Mutating a minibinder against UPF0102 protein A0U89_06760

The target was UPF0102 protein A0U89_06760, from Acetobacteraceae.

Target sequence: MSYRTGLAAEERAASLLVQEGWEILARRVRTPFGELDLIAANNEMLLMVEVKRRATLVDAAFSVSRRQAERLLAATDFILQTKPDWQREDTRFDILILDAELRVRRVKDALRLM

Starting binder sequence: MDEEALRLAVAYAAGRYPDLSPDDHAFVGSVLVMIAEFVPPDPDLTPEEQFERFMEKYGKNIEL

All structures and binding outcomes here were computed, and none was measured in an experiment.

The first candidate carried Y17L, at a binder loop tyrosine that made no lasting contact with the target. With this mutation, the binder was predicted to attach less firmly than the starting design, which remained the current lead. Leu17 made no lasting contact either, so the interface did not explain the loss.

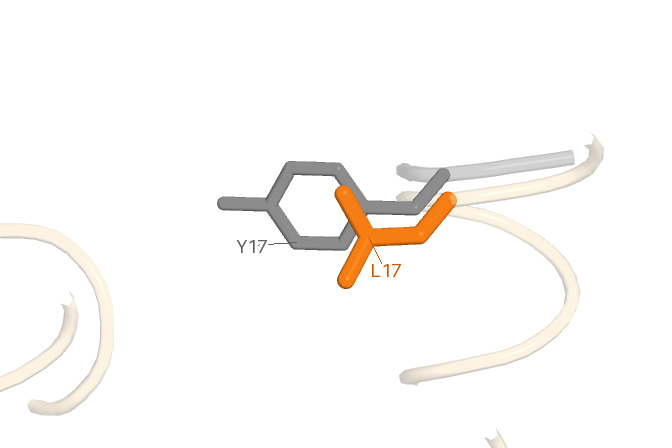
Y17L, with the old side chain in gray and the new in orange; target residues, blue in other close-ups, are too distant to be drawn. Each close-up shows one of several predicted models, with close polar atoms joined by dashes; the description keeps to bonds found in a majority of the models.

L6E replaced a leucine in the binder's first helix that rested against target Ala61. The mutation weakened predicted affinity and was dropped. The candidate could not be placed reliably on the target, perhaps because a charged glutamate was a poor partner for alanine's methyl group.

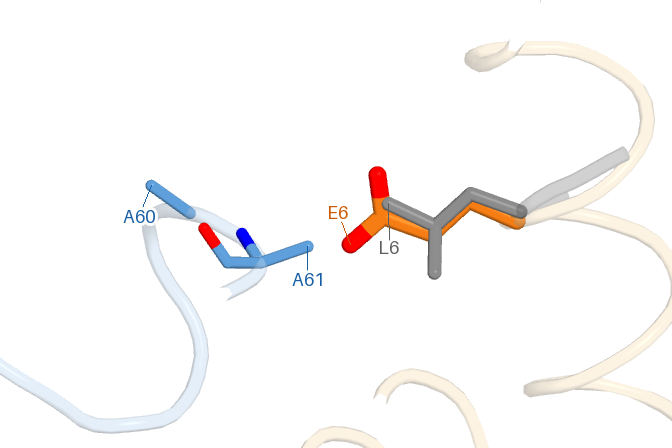
L6E beside target Ala60 and Ala61.

L6P changed the same leucine and came with N61D, in the third helix, where binder Asn61 hydrogen-bonded to the backbone of target Lys108. According to the prediction, this variant bound far worse than the current lead. No dependable binding arrangement emerged. Proline may have disturbed the helix, and aspartate lacks asparagine's side-chain hydrogen-bond donor, but their effects could not be separated.

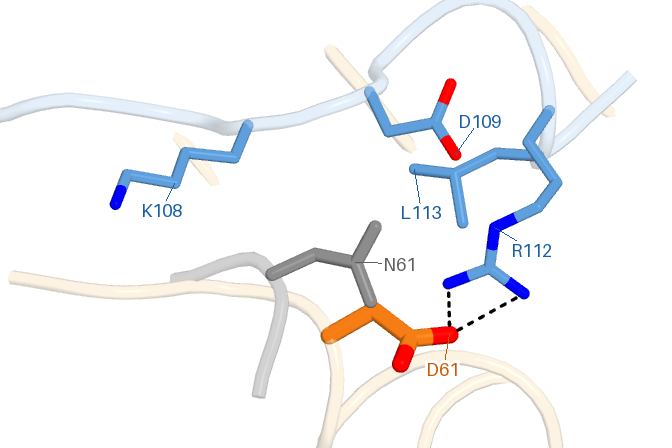
N61D with target Lys108, Asp109, Arg112 and Leu113.

E63A altered the binder's tail, where Glu63 paired its backbone with target Arg106, lay against Arg106 and Lys108, and formed a salt bridge with that lysine. Carrying E63A, the binder was expected to attach far less firmly. Its position on the target became uncertain. Alanine can still form backbone hydrogen bonds, so the acidic side chain probably mattered.

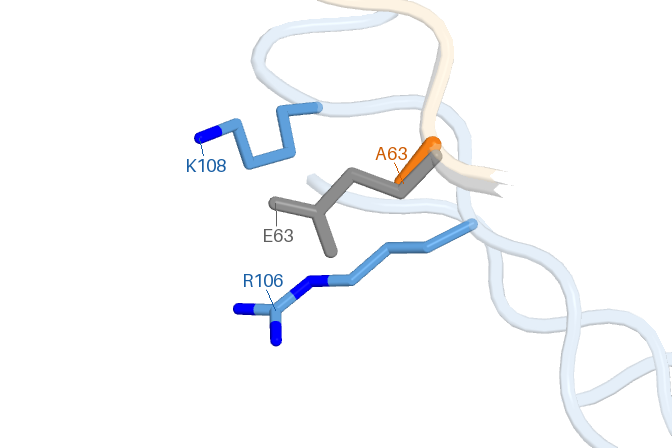
E63A laid onto the earlier design's pose, near target Arg106 and Lys108.

D24A and M34R both fell in the binder's second helix. Asp24 had formed a salt bridge with target Arg105, and Met34 had touched target Phe62 and Val64. The pair greatly weakened computed affinity, leaving no trustworthy picture of the complex. Either removing the salt bridge or pushing a long, charged arginine toward nonpolar residues could have been responsible.

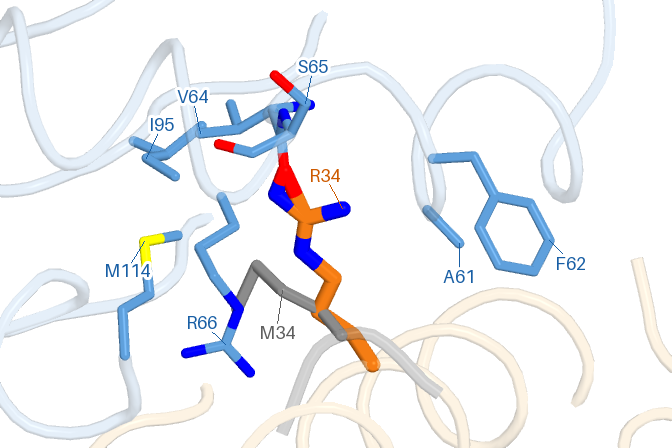
M34R among target residues including Phe62, Val64 and Arg66.

E63L put leucine in place of the binder glutamate that engaged target Arg106 and Lys108. In the prediction, this variant bound far worse than the current lead, still the starting design. It too lacked a reliable placement, suggesting that nonpolar bulk could not substitute for an acid beside these basic residues.

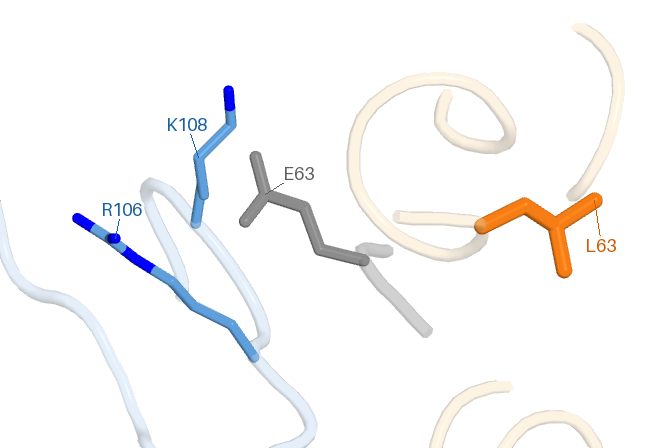
E63L laid onto the earlier design's pose, near target Arg106 and Lys108.

A26L and M34N came together in the binder's second helix. Ala26 only grazed target Leu57 and Val58, while Met34 lay against target Phe62 and Val64. Carrying both, the binder was predicted to attach more firmly, and it became the current lead. Leu26 reached target Leu57, and Asn34 touched target Phe62, Ser63 and Val64 while hydrogen-bonding to the Val64 backbone. Binder Ser30 also gained a hydrogen bond to the backbone of target Phe62. Leucine plausibly added nonpolar contact while the small amide satisfied exposed backbone in the target loop, although neither mutation was tested alone.

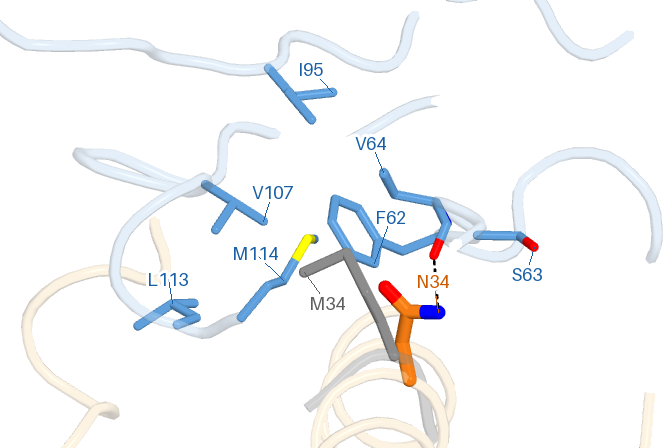
M34N with target residues including Phe62, Ser63 and Val64.

E63D shortened binder Glu63, which now formed salt bridges with target Arg106 and Lys108 but also sat near the like-charged target Glu20. The mutation left predicted affinity about as it was and was not kept. Asp63 retained the backbone bond to Arg106 and touched both basic residues, with neither the salt bridges nor the close approach to Glu20. Taken with the alanine and leucine results, this suggested that negative charge here mattered more than any particular salt bridge.

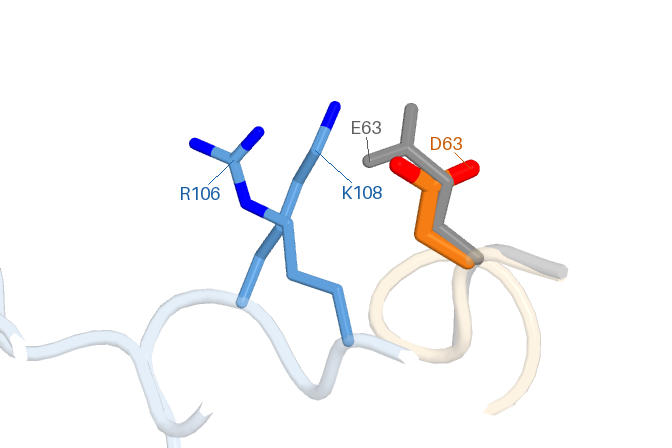
E63D beside target Arg106 and Lys108.

F38K was paired with L64I. Binder Phe38, late in the second helix, touched target Arg66 and Met114, and the terminal Leu64 touched target Arg105. As modelled, the variant bound worse than the current lead. Ile64 kept its contact, while Lys38 met target Ser65 and Met114 and hydrogen-bonded to the target's Val64 backbone. However, binder Asn34 lost target Ser63, and binder Glu37 lost its backbone hydrogen bond to target Arg66. The aromatic ring may have seated this end of the helix better, though L64I could have contributed.

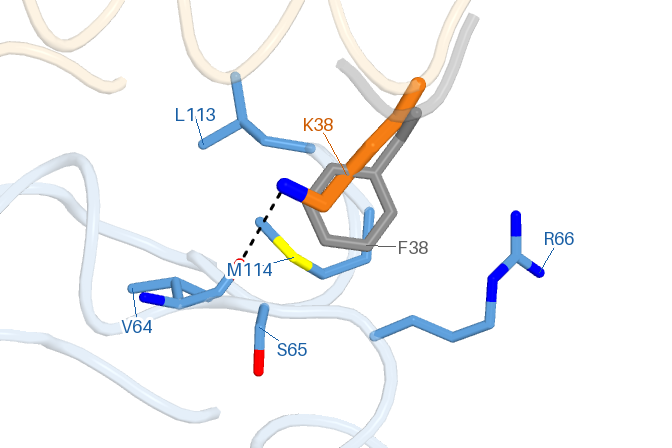
F38K with target Val64, Ser65, Arg66, Leu113 and Met114.

V39N changed a valine in the loop after the binder's second helix that had no consistent target contact. With V39N, the binder was expected to attach more firmly, and this candidate became the current lead. Asn39 hydrogen-bonded to the backbone of target Leu113, and binder Asp24 gained a salt bridge with target Arg103. The likely benefit was an amide that could engage a backbone group, as valine's side chain cannot.

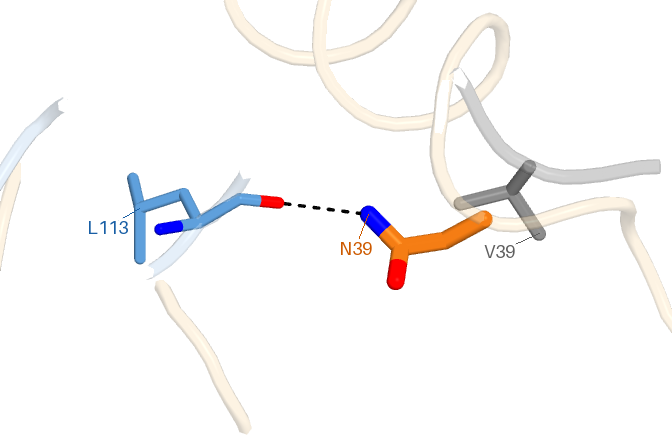
V39N beside target Leu113.

L26M and F27Y altered neighbours in the binder's second helix. Leu26 touched target Leu57 and Ala61, and Phe27 nestled among target Phe62, Ile97, Arg105 and Val107. Together they sharply weakened predicted affinity. Met26 shifted to target Val58, while Tyr27 exchanged target Phe62 for Leu57 and hydrogen-bonded to the target's Arg106 backbone. Binder Leu64 also lost target Arg105. The hydroxyl may have drawn the ring out of its nonpolar seat, but the methionine's share was unknown.

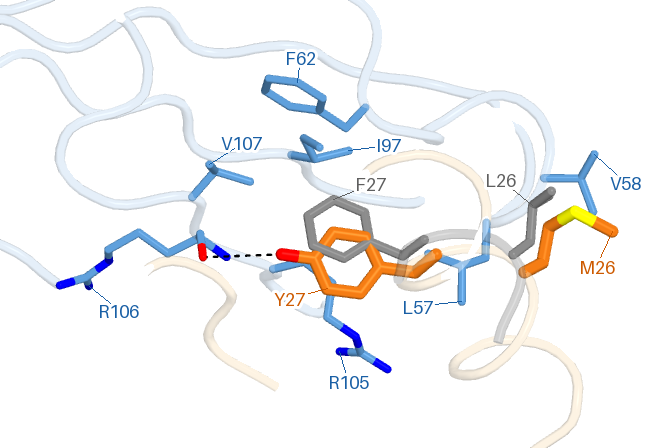
F27Y and L26M with target residues including Leu57, Val58, Phe62 and Arg106.

G15K and Q50A lay in the binder's first and third helices, and neither original residue held a contact with the target. According to the prediction, this variant bound better than the current lead, and it took that place. Neither new residue held a contact, although binder Ile35 now touched target Met114. The contacts explained little. Lysine and alanine both suit helices, so a steadier fold was one possible reason.

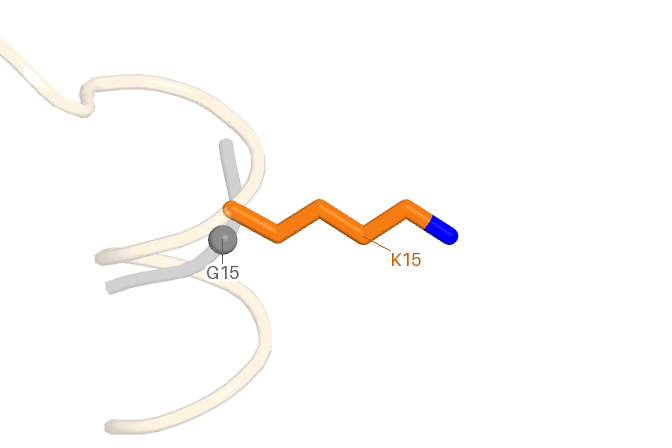
G15K, with no target residue near enough to be drawn.

F27W enlarged the binder ring that sat against target Phe62, Ile97, Arg105, Arg106 and Val107. Carrying tryptophan, the binder was predicted to attach far less firmly. It could not be positioned with confidence. Together with the tyrosine candidate, this suggested a site that fitted phenylalanine closely, with little tolerance for added size or polarity.

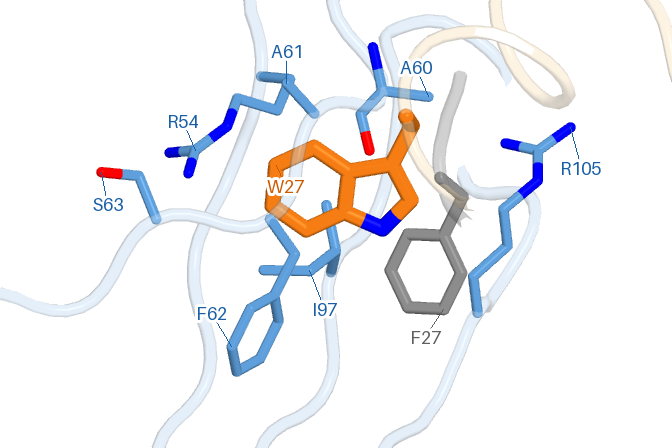
F27W laid onto the earlier design's pose, among target residues including Phe62, Ile97 and Arg105.

S30V replaced the binder's second-helix serine that touched target Ala61 and Phe62 and hydrogen-bonded to the Phe62 backbone. It greatly weakened modelled affinity. Val30 touched target Leu57 and Phe62 without that bond, and binder Leu26, Phe27 and Val31 lost target Ala61, Phe62 and Val107, respectively. Gains elsewhere, including a salt bridge from binder Asp23 to target Arg54, did not compensate. A branched side chain lacking the hydroxyl probably shifted the helix on the target.

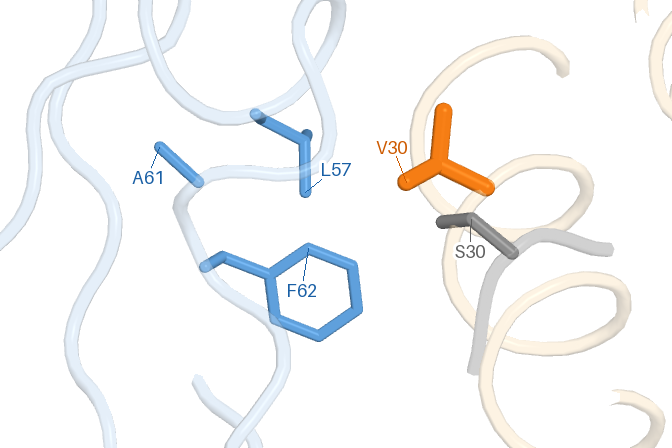
S30V with target Leu57, Ala61 and Phe62.

D23E and D24E lengthened two acids early in the binder's second helix. Asp23 sat near the like-charged target Asp99, and Asp24 formed a salt bridge with target Arg105. The variant was computed to bind far worse than the current lead. Glu23 lay against target Leu57, Glu24 only brushed Arg105, and binder Phe27 lost target Arg106. The salt bridge may have depended on aspartate's shorter reach, although the paired change left this unproven.

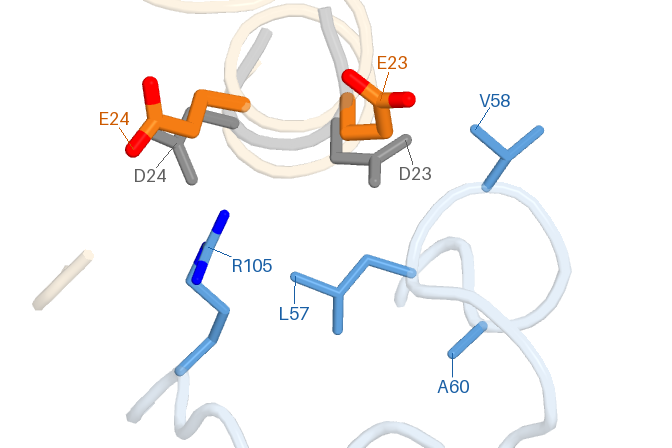
D23E and D24E with target Leu57, Val58, Ala60 and Arg105.

D23M removed the same acid near target Asp99, while Y58I replaced a tyrosine in the binder's third helix that leaned on target Leu113. With both, the binder was expected to attach less firmly. Met23 touched target Leu57 and Ile58 kept Leu113, but binder Glu37 lost its backbone hydrogen bond to target Arg66. Any relief of charge repulsion was apparently outweighed, possibly because isoleucine covered Leu113 less well than a ring.

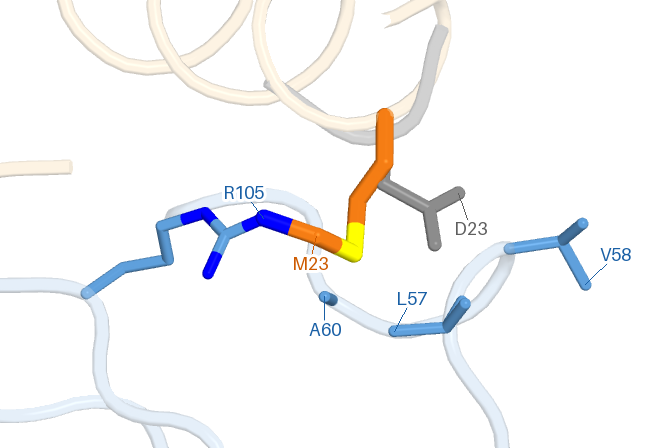
D23M with target Leu57, Val58, Ala60 and Arg105.

V31I added a carbon to a valine in the binder's second helix that fitted against target Phe62 and Val107. The mutation severely weakened predicted affinity. Ile31 kept both partners, while binder Leu64 lost target Arg105 and binder Asp23 moved away from target Asp99. These modest changes did not account for so large a loss, though crowding at a tight site was plausible.

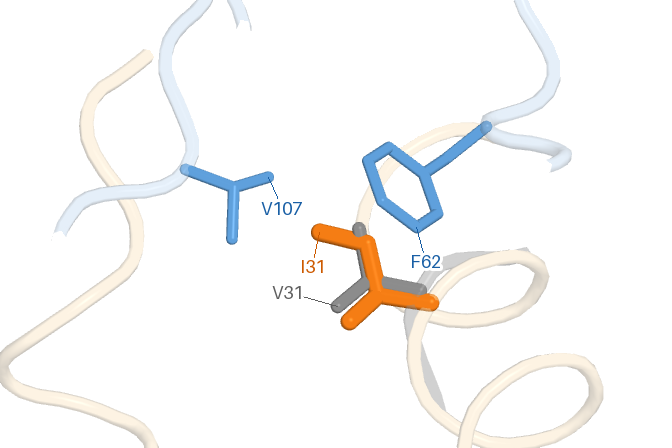
V31I beside target Phe62 and Val107.

N61Q lengthened binder Asn61, which hydrogen-bonded to the backbone of target Lys108 and touched target Leu113. By prediction, the variant bound far worse than the current lead. Gln61 kept the Lys108 bonds and reached the backbone of target Asp109, but left Leu113. Binder Ile35 lost target Met114, and binder Glu37 lost its bond to target Arg66. Accommodating the longer amide may have loosened the neighbouring interface.

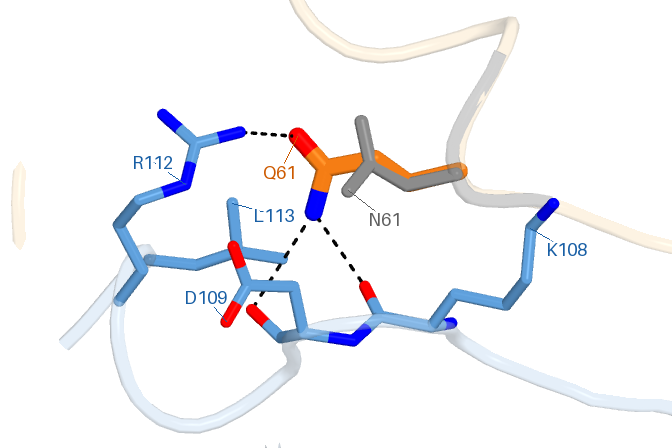
N61Q with target Lys108, Asp109, Arg112 and Leu113.

The best design overall carried G15K, A26L, M34N, V39N and Q50A. It was predicted to bind far better than the starting design, with a confidently modelled interface.

Final binder sequence: MDEEALRLAVAYAAKRYPDLSPDDHLFVGSVLVNIAEFNPPDPDLTPEEAFERFMEKYGKNIEL

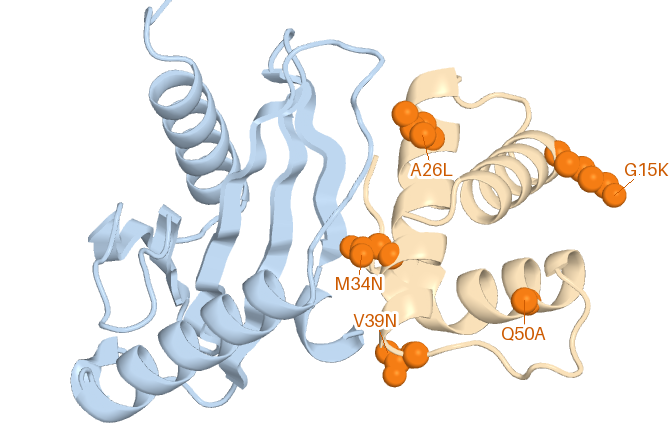
The final complex, with the target in pale blue, the binder in pale orange and side chains that differ from the start as orange spheres.

For this target, the predictions favored a closely fitted second helix. Binder Phe27 and Val31 met the nonpolar surface around target Phe62 and Val107, with Leu26 alongside, while binder Ile35, Phe38 and Tyr58 covered target Leu113 and Met114. They also favored short polar side chains that bonded to the target's backbone: binder Ser30 to Phe62, Asn34 to Val64, Asn39 to Leu113 and Asn61 to Lys108. Leu26 and Asn34 were supported only as a pair, as were Lys15 and Ala50 away from the interface.

Facing target Arg105, Arg106 and Lys108, the predictions favored acids: either glutamate or aspartate at binder position 63, and probably aspartate at 24. They argued against enlarging binder residues 27, 30, 31 or 61, stripping the charge from 63, or placing an acid at 6. Even conservative mutations could be costly, and a new hydrogen bond did not raise predicted affinity in the candidates that gave up neighbouring contacts along with it.